Mutating a minibinder against a DUF192 domain

The target, a DUF192 domain-containing protein from Johnsonella ignava: MGGNYVECRDKNFTADIELADSFLKRLKGLMFRKEMPKGKVLLLEHCNSVHCCFMKFTIDVLYLDKNYVILYKETLKPWSIGKITAGTKSVLELSEGQAEFLEKGDKLDIFIQK

The starting binder, 81 residues long: YPIDLDEIDQAVRYLISYAEENGMPYRALRKTLRLTLNFLRRLLALVQGDSEAARRRRREIRQRIRGLRIQMRKVRRRYNQ

Here is the predicted structure of the unmutated complex.
């Protein structure tokens, strides 16, 4: 995995990260797609909530605290609103099922190149 | 109040411009706009309580719903010409 990526070694999890630095950029990239870009997960920094407006596919969502520890995990269908989870500082959006073995309390190692 | 209503408005404007520029069928555009309207109605139902913040939030959402209905009528008229 080159560039930006996430790992959770205890769970044999790794994925390439696409950073979402604005709602409109996220929307333009996903609005007409039928699935997440292959091999990518979407990291939303400085984000404490998620909605799936204008999405055409279901996603897994991880709510992360300031240390990238998973506070809550859920699966969201198109046009749904994510749960508000206290302490959330960032959100990771994944393909449906991609977070199957990740659990509350797992710490993600997130590597962002500047 | 986690949902940014301005983001939804921006998405609607982007969608309408895209649809008109690219000849999207009216039925496809209408479907997505109705889904947006239904989403805003669900969001309104989620805002509970009598605090000033809650009342203000409900007023904001109702305002966006009204604006979207106006936009939907204008879009329909443009496609019918």
């Amino acid at each position: 995995m080159g560039g930006n990526y996430v790992e959770c070694r205890d769970k044999n999890f790794t994925a390439d990260i696409e950073l979402a630095d604005s709602f409109l950029k996220r929307l333009k990239g996903l609005m007409f797609r039928k699935e997440m870009p292959k091999g990518k997960v979407l990291l939303l920094e400085h984000c404490n909530s998620v909605h799936c407006c204008f999405m055409k596919f279901t996603i897994d969502v991880l709510y992360l605290d300031k240390n990238y520890v998973i506070l809550y995990k859920e699966t969201l269908k198109p046009w749904s609103i994510g749960k508000i989870t206290a302490g959330t500082k960032s959100v990771l959006e994944l393909s449906e099922g991609q977070a199957e073995f990740l659990e509350k309390g797992d710490k993600l190692d997130i590597f962002i190149q500047k | 109040y986690p949902i940014d209503l301005d983001e939804i408005d921006q998405a609607v404007r982007y969608l309408i411009s895209y649809a008109e520029e690219n000849g999207m069928p009216y039925r496809a555009l209408r479907k997505t706009l109705r889904l947006t309207l239904n989403f805003l109605r669900r969001l309104l139902a989620l805002v509970q309580g009598d605090s000033e913040a809650a009342r203000r939030r409900r007023r904001e959402i109702r305002q966006r719903i009204r604006g979207l209905r106006i936009q939907m009528r204008k879009v329909r008229r443009r496609y019918n010409q």

The site on the target was largely hydrophobic, with F23, L24, L27, K28 and M31 in helices and F32, S49, V50, H51, C53, F54, W79, S80, I81 and I84 in loops. The binder's first helix lay along the target's helical residues, while its second faced the loops around W79. All structures and outcomes here are computed predictions, plausible but unverified by experiment. Each mutant was made from the baseline, the best design up to that point, and compared with it.

Mutant 1. L35Y and F39L changed the binder's second helix, where L35 had touched target W79 and F39 had packed against target H51, C53, W79 and I81. The variant was predicted to bind less tightly than the baseline. It could not be placed reliably on the target. Shrinking the phenylalanine may have left a gap, or the tyrosine may have crowded W79.

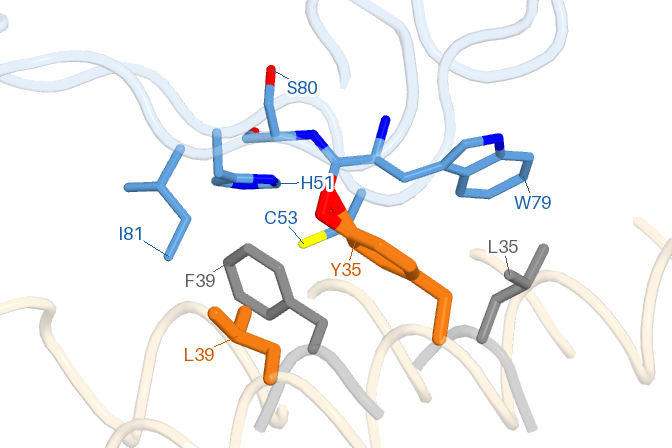
F39L and L35Y beside target H51, C53, W79 and I81, with old side chains gray, new ones orange and target residues blue. Only one of the repeated predictions is pictured each time, with dashes for its possible hydrogen bonds; a bond that most other predictions lack is treated as absent in the text.

Mutant 2. L35V and F39S replaced the same two binder residues, which had shared target W79. This binder underperformed the baseline in the prediction, and its position was also uncertain. Both replacements were smaller and serine is polar, so the hydrophobic patch was probably left poorly covered.

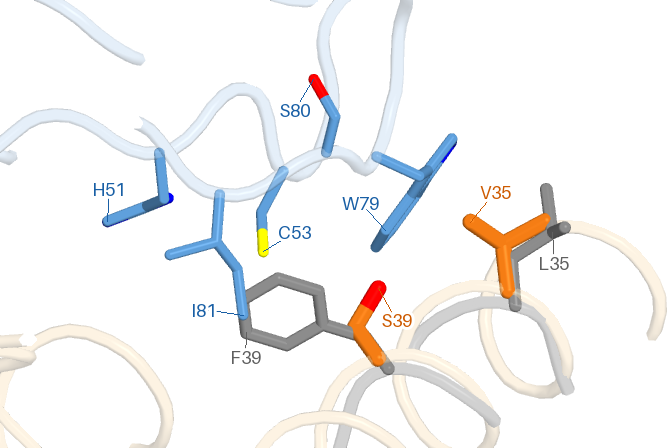
F39S and L35V, laid onto the earlier design's pose, beside target H51, C53, W79 and I81.

Mutant 3. E7S altered a first-helix glutamate that had rested on target F23. The binder bearing it was predicted to engage the target more tightly than the baseline did. S7 touched both F23 and L24, and binder Y1, I8 and Q10 gained contacts with target I84, H51 and L24, respectively. Removing a long, charged side chain from a nonpolar surface probably let the helix settle. E7S was carried forward.

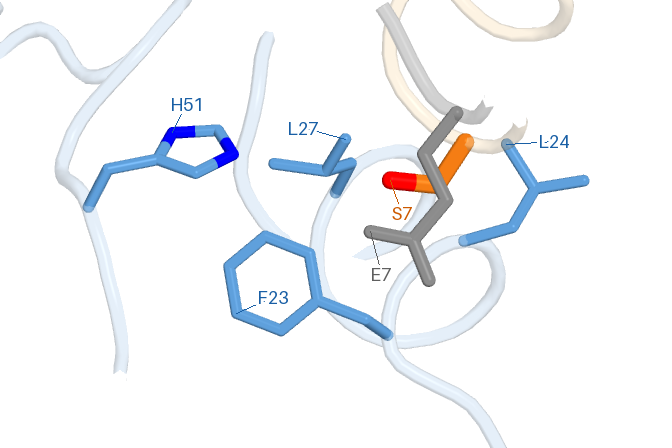
E7S beside target F23, L24, L27 and H51.

Mutant 4. Q10Y and F39G replaced the glutamine on target L24 and the phenylalanine on target H51, C53, W79 and I81. Predicted binding was greatly weakened, and no dependable binding arrangement emerged. Glycine removes the entire side chain and tends to destabilize helices, making F39G a likely cause, although Q10Y may have contributed.

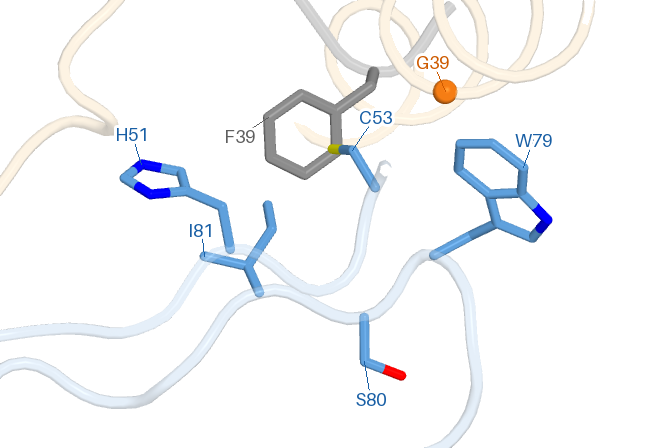
F39G beside target H51, C53, W79 and I81.

Mutant 5. L15Y and L46K changed one leucine in each helix. In this baseline, L15 touched target F32 and L46 only grazed target I81. According to the prediction, the variant bound better. Y15 spanned target M31, F32 and F54, and K46 packed against I81, although binder Y1 and S7 lost their contacts with target I84 and L24. A broad aromatic ring plausibly suited this cluster of methionine and phenylalanines, but the pair could not be separated here. Both mutations entered the baseline.

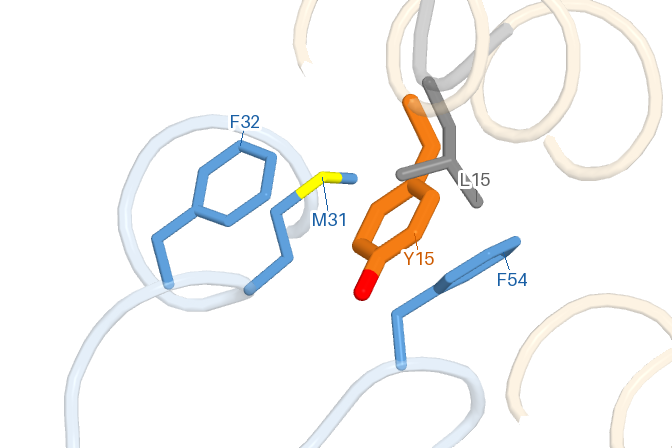
L15Y beside target M31, F32 and F54.

Mutant 6. T32E replaced a second-helix threonine that had packed against target F54 and W79. Its computed effect on binding was unfavorable. E32 formed a salt bridge with target K56 but gave up the aromatic contacts. An ion pair that competes with water probably could not repay the lost packing.

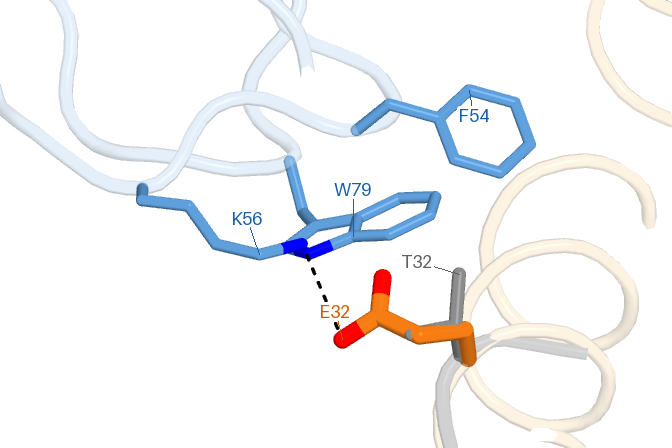
T32E beside target F54, K56 and W79.

Mutant 7. Q10E and K46L changed the binder residues touching target L24 and I81, respectively. The variant was predicted to bind about as tightly as the baseline, which was retained. E10 still packed on L24, whereas L46 scarcely reached I81. Binder S7 regained target L24, and binder P2 lost a backbone hydrogen bond to target S49. Unless the effects cancelled, neither the charge at 10 nor the lysine at 46 mattered much.

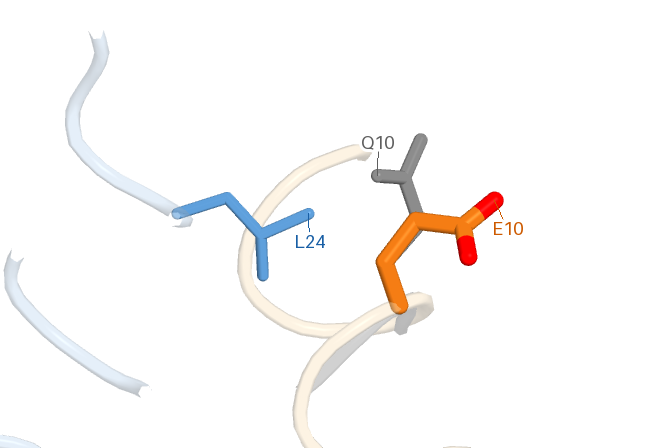
Q10E beside target L24.

Mutant 8. A11G and R13E changed the first helix, where A11 had packed on target L27 and F54 and R13 had no stable contact. This binder fell far short of the baseline in the prediction. G11 only brushed the target, and E13 made no lasting contact. Binder S7 and Y14 gained target F23 and L27, but binder P2 lost target S49 and I84, and Q10 lost target L24. Losing the alanine methyl group may have unsettled the helix.

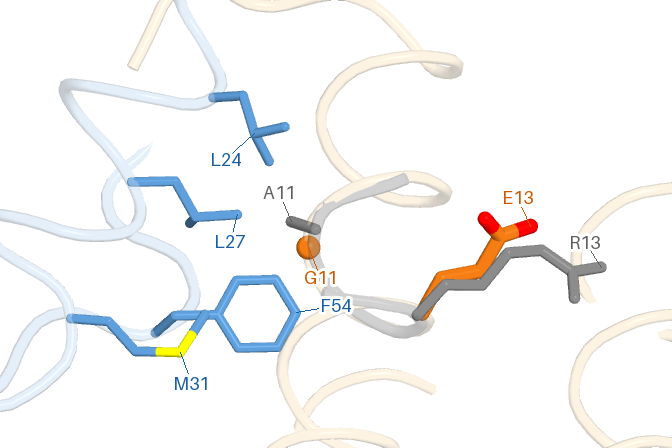
A11G and R13E beside target L24, L27, M31 and F54.

Mutant 9. S7A and I8V replaced a serine that by now only skimmed target F23, L24, L27 and H51, and an isoleucine packed on H51. The binder bearing them was expected to engage the target less tightly. A7 packed on F23, but V8 merely grazed target C53 and F54, and binder P2 lost target S49 and I84. Valine may have been too short to hold H51, though the missing serine hydroxyl could also have mattered.

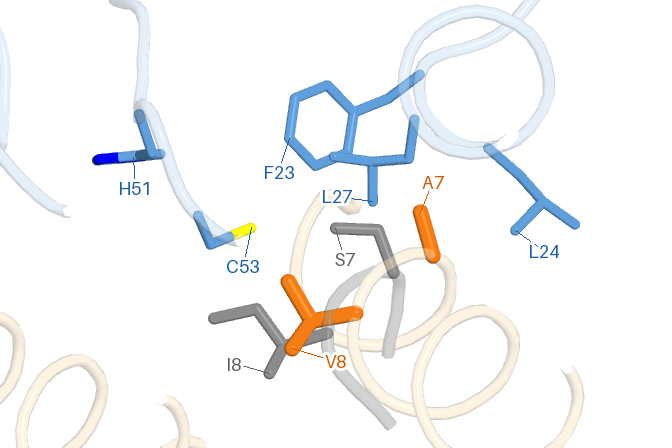
S7A and I8V beside target F23, L24, L27, H51 and C53.

Mutant 10. Q10H, L35Q, F39L and K46M were combined. Q10 had touched target L24, L35 target W79, F39 the patch of H51, C53, W79 and I81, and K46 target I81. Predicted binding was much weaker. H10 lost L24 and L39 lost H51, while Q35 packed on and hydrogen-bonded to W79, and M46 kept I81. Binder Y1 picked up target F23, L27 and H51 as P2 left target S49 and I84. The new contacts apparently did not offset the losses, but no single mutation could be blamed.

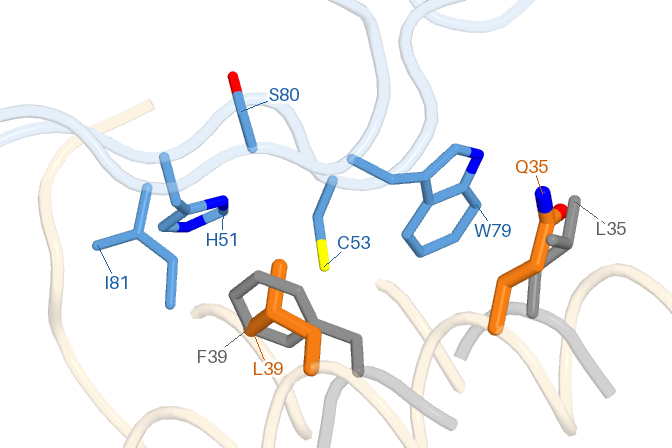
F39L and L35Q beside target H51, C53, W79 and I81.

Mutant 11. Y15L alone reverted the tyrosine spanning target M31, F32 and F54. According to the prediction, the variant bound worse than the baseline. L15 retained only F32; binder S7 gained target L24, and P2 lost its hydrogen bond to target S49. Because K46 remained, this isolated the tyrosine's benefit, which probably came from its wider coverage.

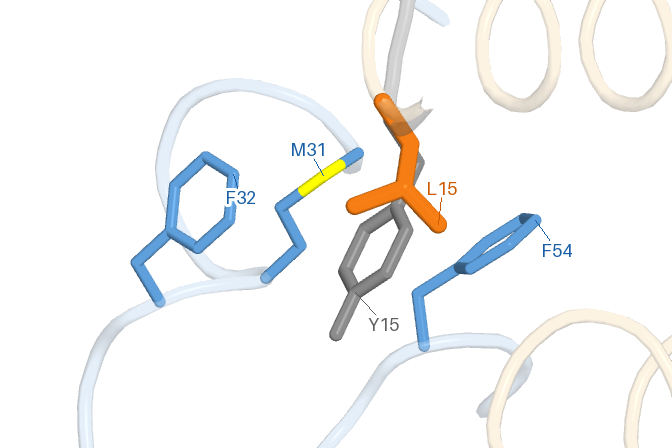
Y15L beside target M31, F32 and F54.

Mutant 12. S7P and Y15L replaced the serine lying loosely by target F23, L24, L27 and H51 and the tyrosine on target M31, F32 and F54. The computed effect was strongly unfavorable. P7 packed on F23, L15 hardly reached M31, and binder P2 again lost its bond to target S49. The drop exceeded that of Y15L alone, perhaps because proline, lacking a backbone NH, distorted the first helix.

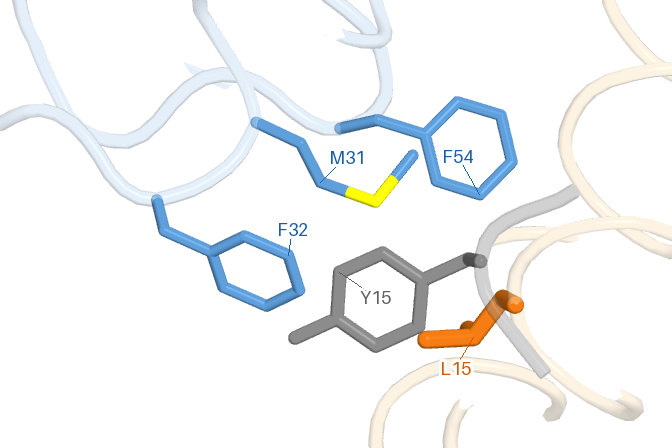
Y15L beside target M31, F32 and F54.

Mutant 13. Y14M, Y18F, T32N and L35R affected both helices. Y14 had packed on target K28 and M31, Y18 on F32, T32 on F54 and W79, and L35 on W79. The variant was predicted to bind far less tightly and could not be positioned with confidence. Polar and charged groups beside W79 may have been costly, as may the loss of the ring at 14; these causes were not separated.

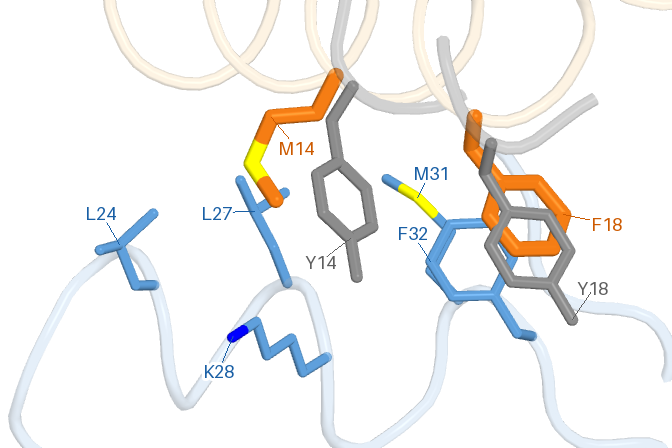
Y14M and Y18F beside target L24, L27, K28, M31 and F32.

Mutant 14. A11G alone removed the methyl group resting on target L27 and F54. This binder markedly underperformed the baseline in the prediction. G11 made only glancing contact with L27, M31 and F54. Binder S7 gained target F23, but P2 lost target S49 and I84, and Q10 lost target L24. In this background, glycine sufficed for a loss like that of mutant 8, possibly by loosening the helix's fit.

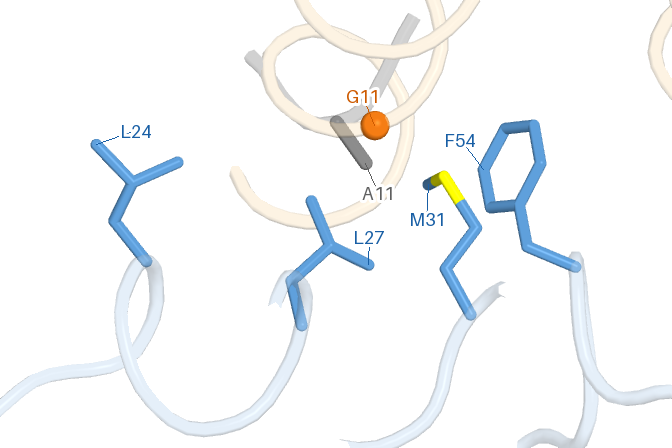
A11G beside target L24, L27, M31 and F54.

Mutant 15. Q10E and Y15N changed the glutamine on target L24 and the tyrosine on target M31, F32 and F54. The binder bearing them was expected to engage the target much less tightly. E10 kept L24, but N15 touched only F54. Binder T36 gained target F54, while T32 lost target W79 and P2 lost target S49 and I84. Since Q10E had seemed tolerated in mutant 7, the small, polar asparagine was the likelier cause.

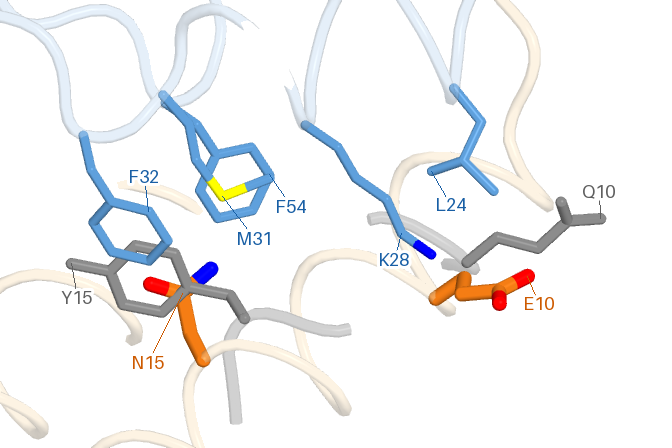
Y15N and Q10E beside target L24, K28, M31, F32 and F54.

Mutant 16. D9A, Q10E, A11G and Y18H all lay in the first helix. D9 had no stable contact, Q10 had touched target L24, A11 target L27 and F54, and Y18 target F32. Predicted binding improved, and all four were carried forward. A9 stayed clear of the target, E10 and H18 kept L24 and F32, and G11 only brushed the surface. Binder S7 gained a hydrogen bond to target H51, and I8 packed on target C53. The contacts did not fully explain why glycine was now tolerated. Helix-favoring A9 may have offset its flexibility, but no mutation could be credited individually.

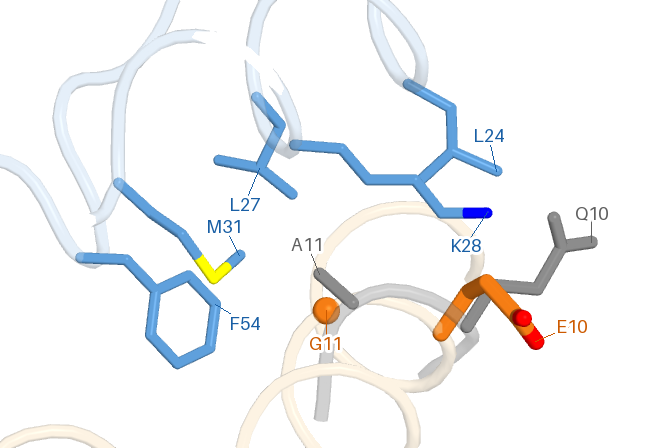
A11G and Q10E beside target L24, L27, K28, M31 and F54.

Mutant 17. Y15N and L43M replaced the tyrosine on target M31, F32 and F54 and a leucine that just reached target I81. According to the prediction, the variant bound far worse than the baseline. N15 again kept only F54, while M43 packed on I81. Binder Y1 gained target L27 and H51, whereas P2 lost target I84 and I3 lost H51 and I81. As in mutant 15, asparagine probably left the hydrophobic cluster poorly covered.

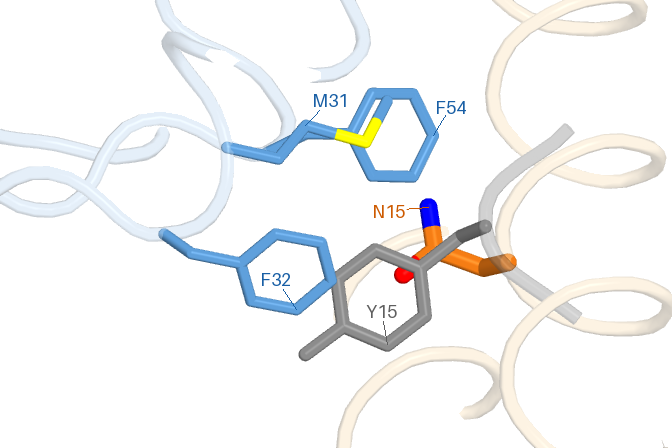
Y15N beside target M31, F32 and F54.

The best design overall was mutant 16, carrying E7S, D9A, Q10E, A11G, L15Y, Y18H and L46K. Its interface was modelled with confidence, and it was predicted to bind far better than the starting binder.

Final sequence: YPIDLDSIAEGVRYYISHAEENGMPYRALRKTLRLTLNFLRRLLAKVQGDSEAARRRRREIRQRIRGLRIQMRKVRRRYNQ

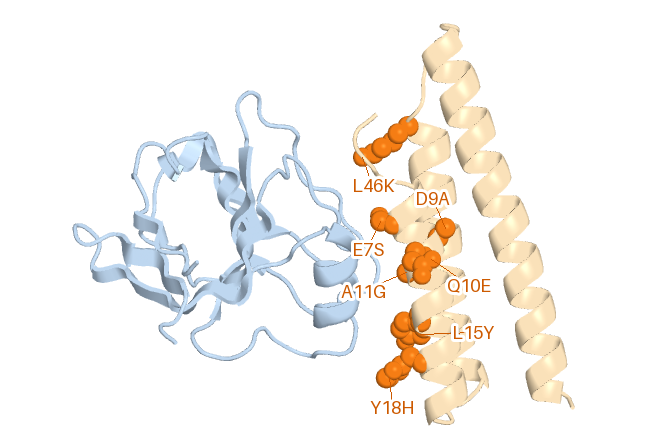
The final complex, with the target pale blue, the binder pale orange and side chains that differ from the start shown as orange spheres.

For this target, the predictions favored covering two hydrophobic patches. On target M31, F32 and F54, they preferred tyrosine at binder position 15 to leucine or asparagine, with binder Y14 and H18 packing alongside. Around target W79, they favored retaining binder F39, L35 and an uncharged T32, accompanied by T36 and a hydrogen bond from R42 to the target backbone. Every mutant altering 35 or 39 fared worse, although neither position was changed alone.

Near target F23 and H51, the predictions preferred a small serine to glutamate at binder position 7, with binder P2, I3 and I8 packing on the nearby loops. Positions 10 and 46 appeared more forgiving. The changes to avoid were shrinking the aromatic residues at 15 and 39, trading packing at 32 for a salt bridge, and placing proline at 7. Alanine was the safer choice at 11, where glycine was favored only together with D9A, Q10E and Y18H.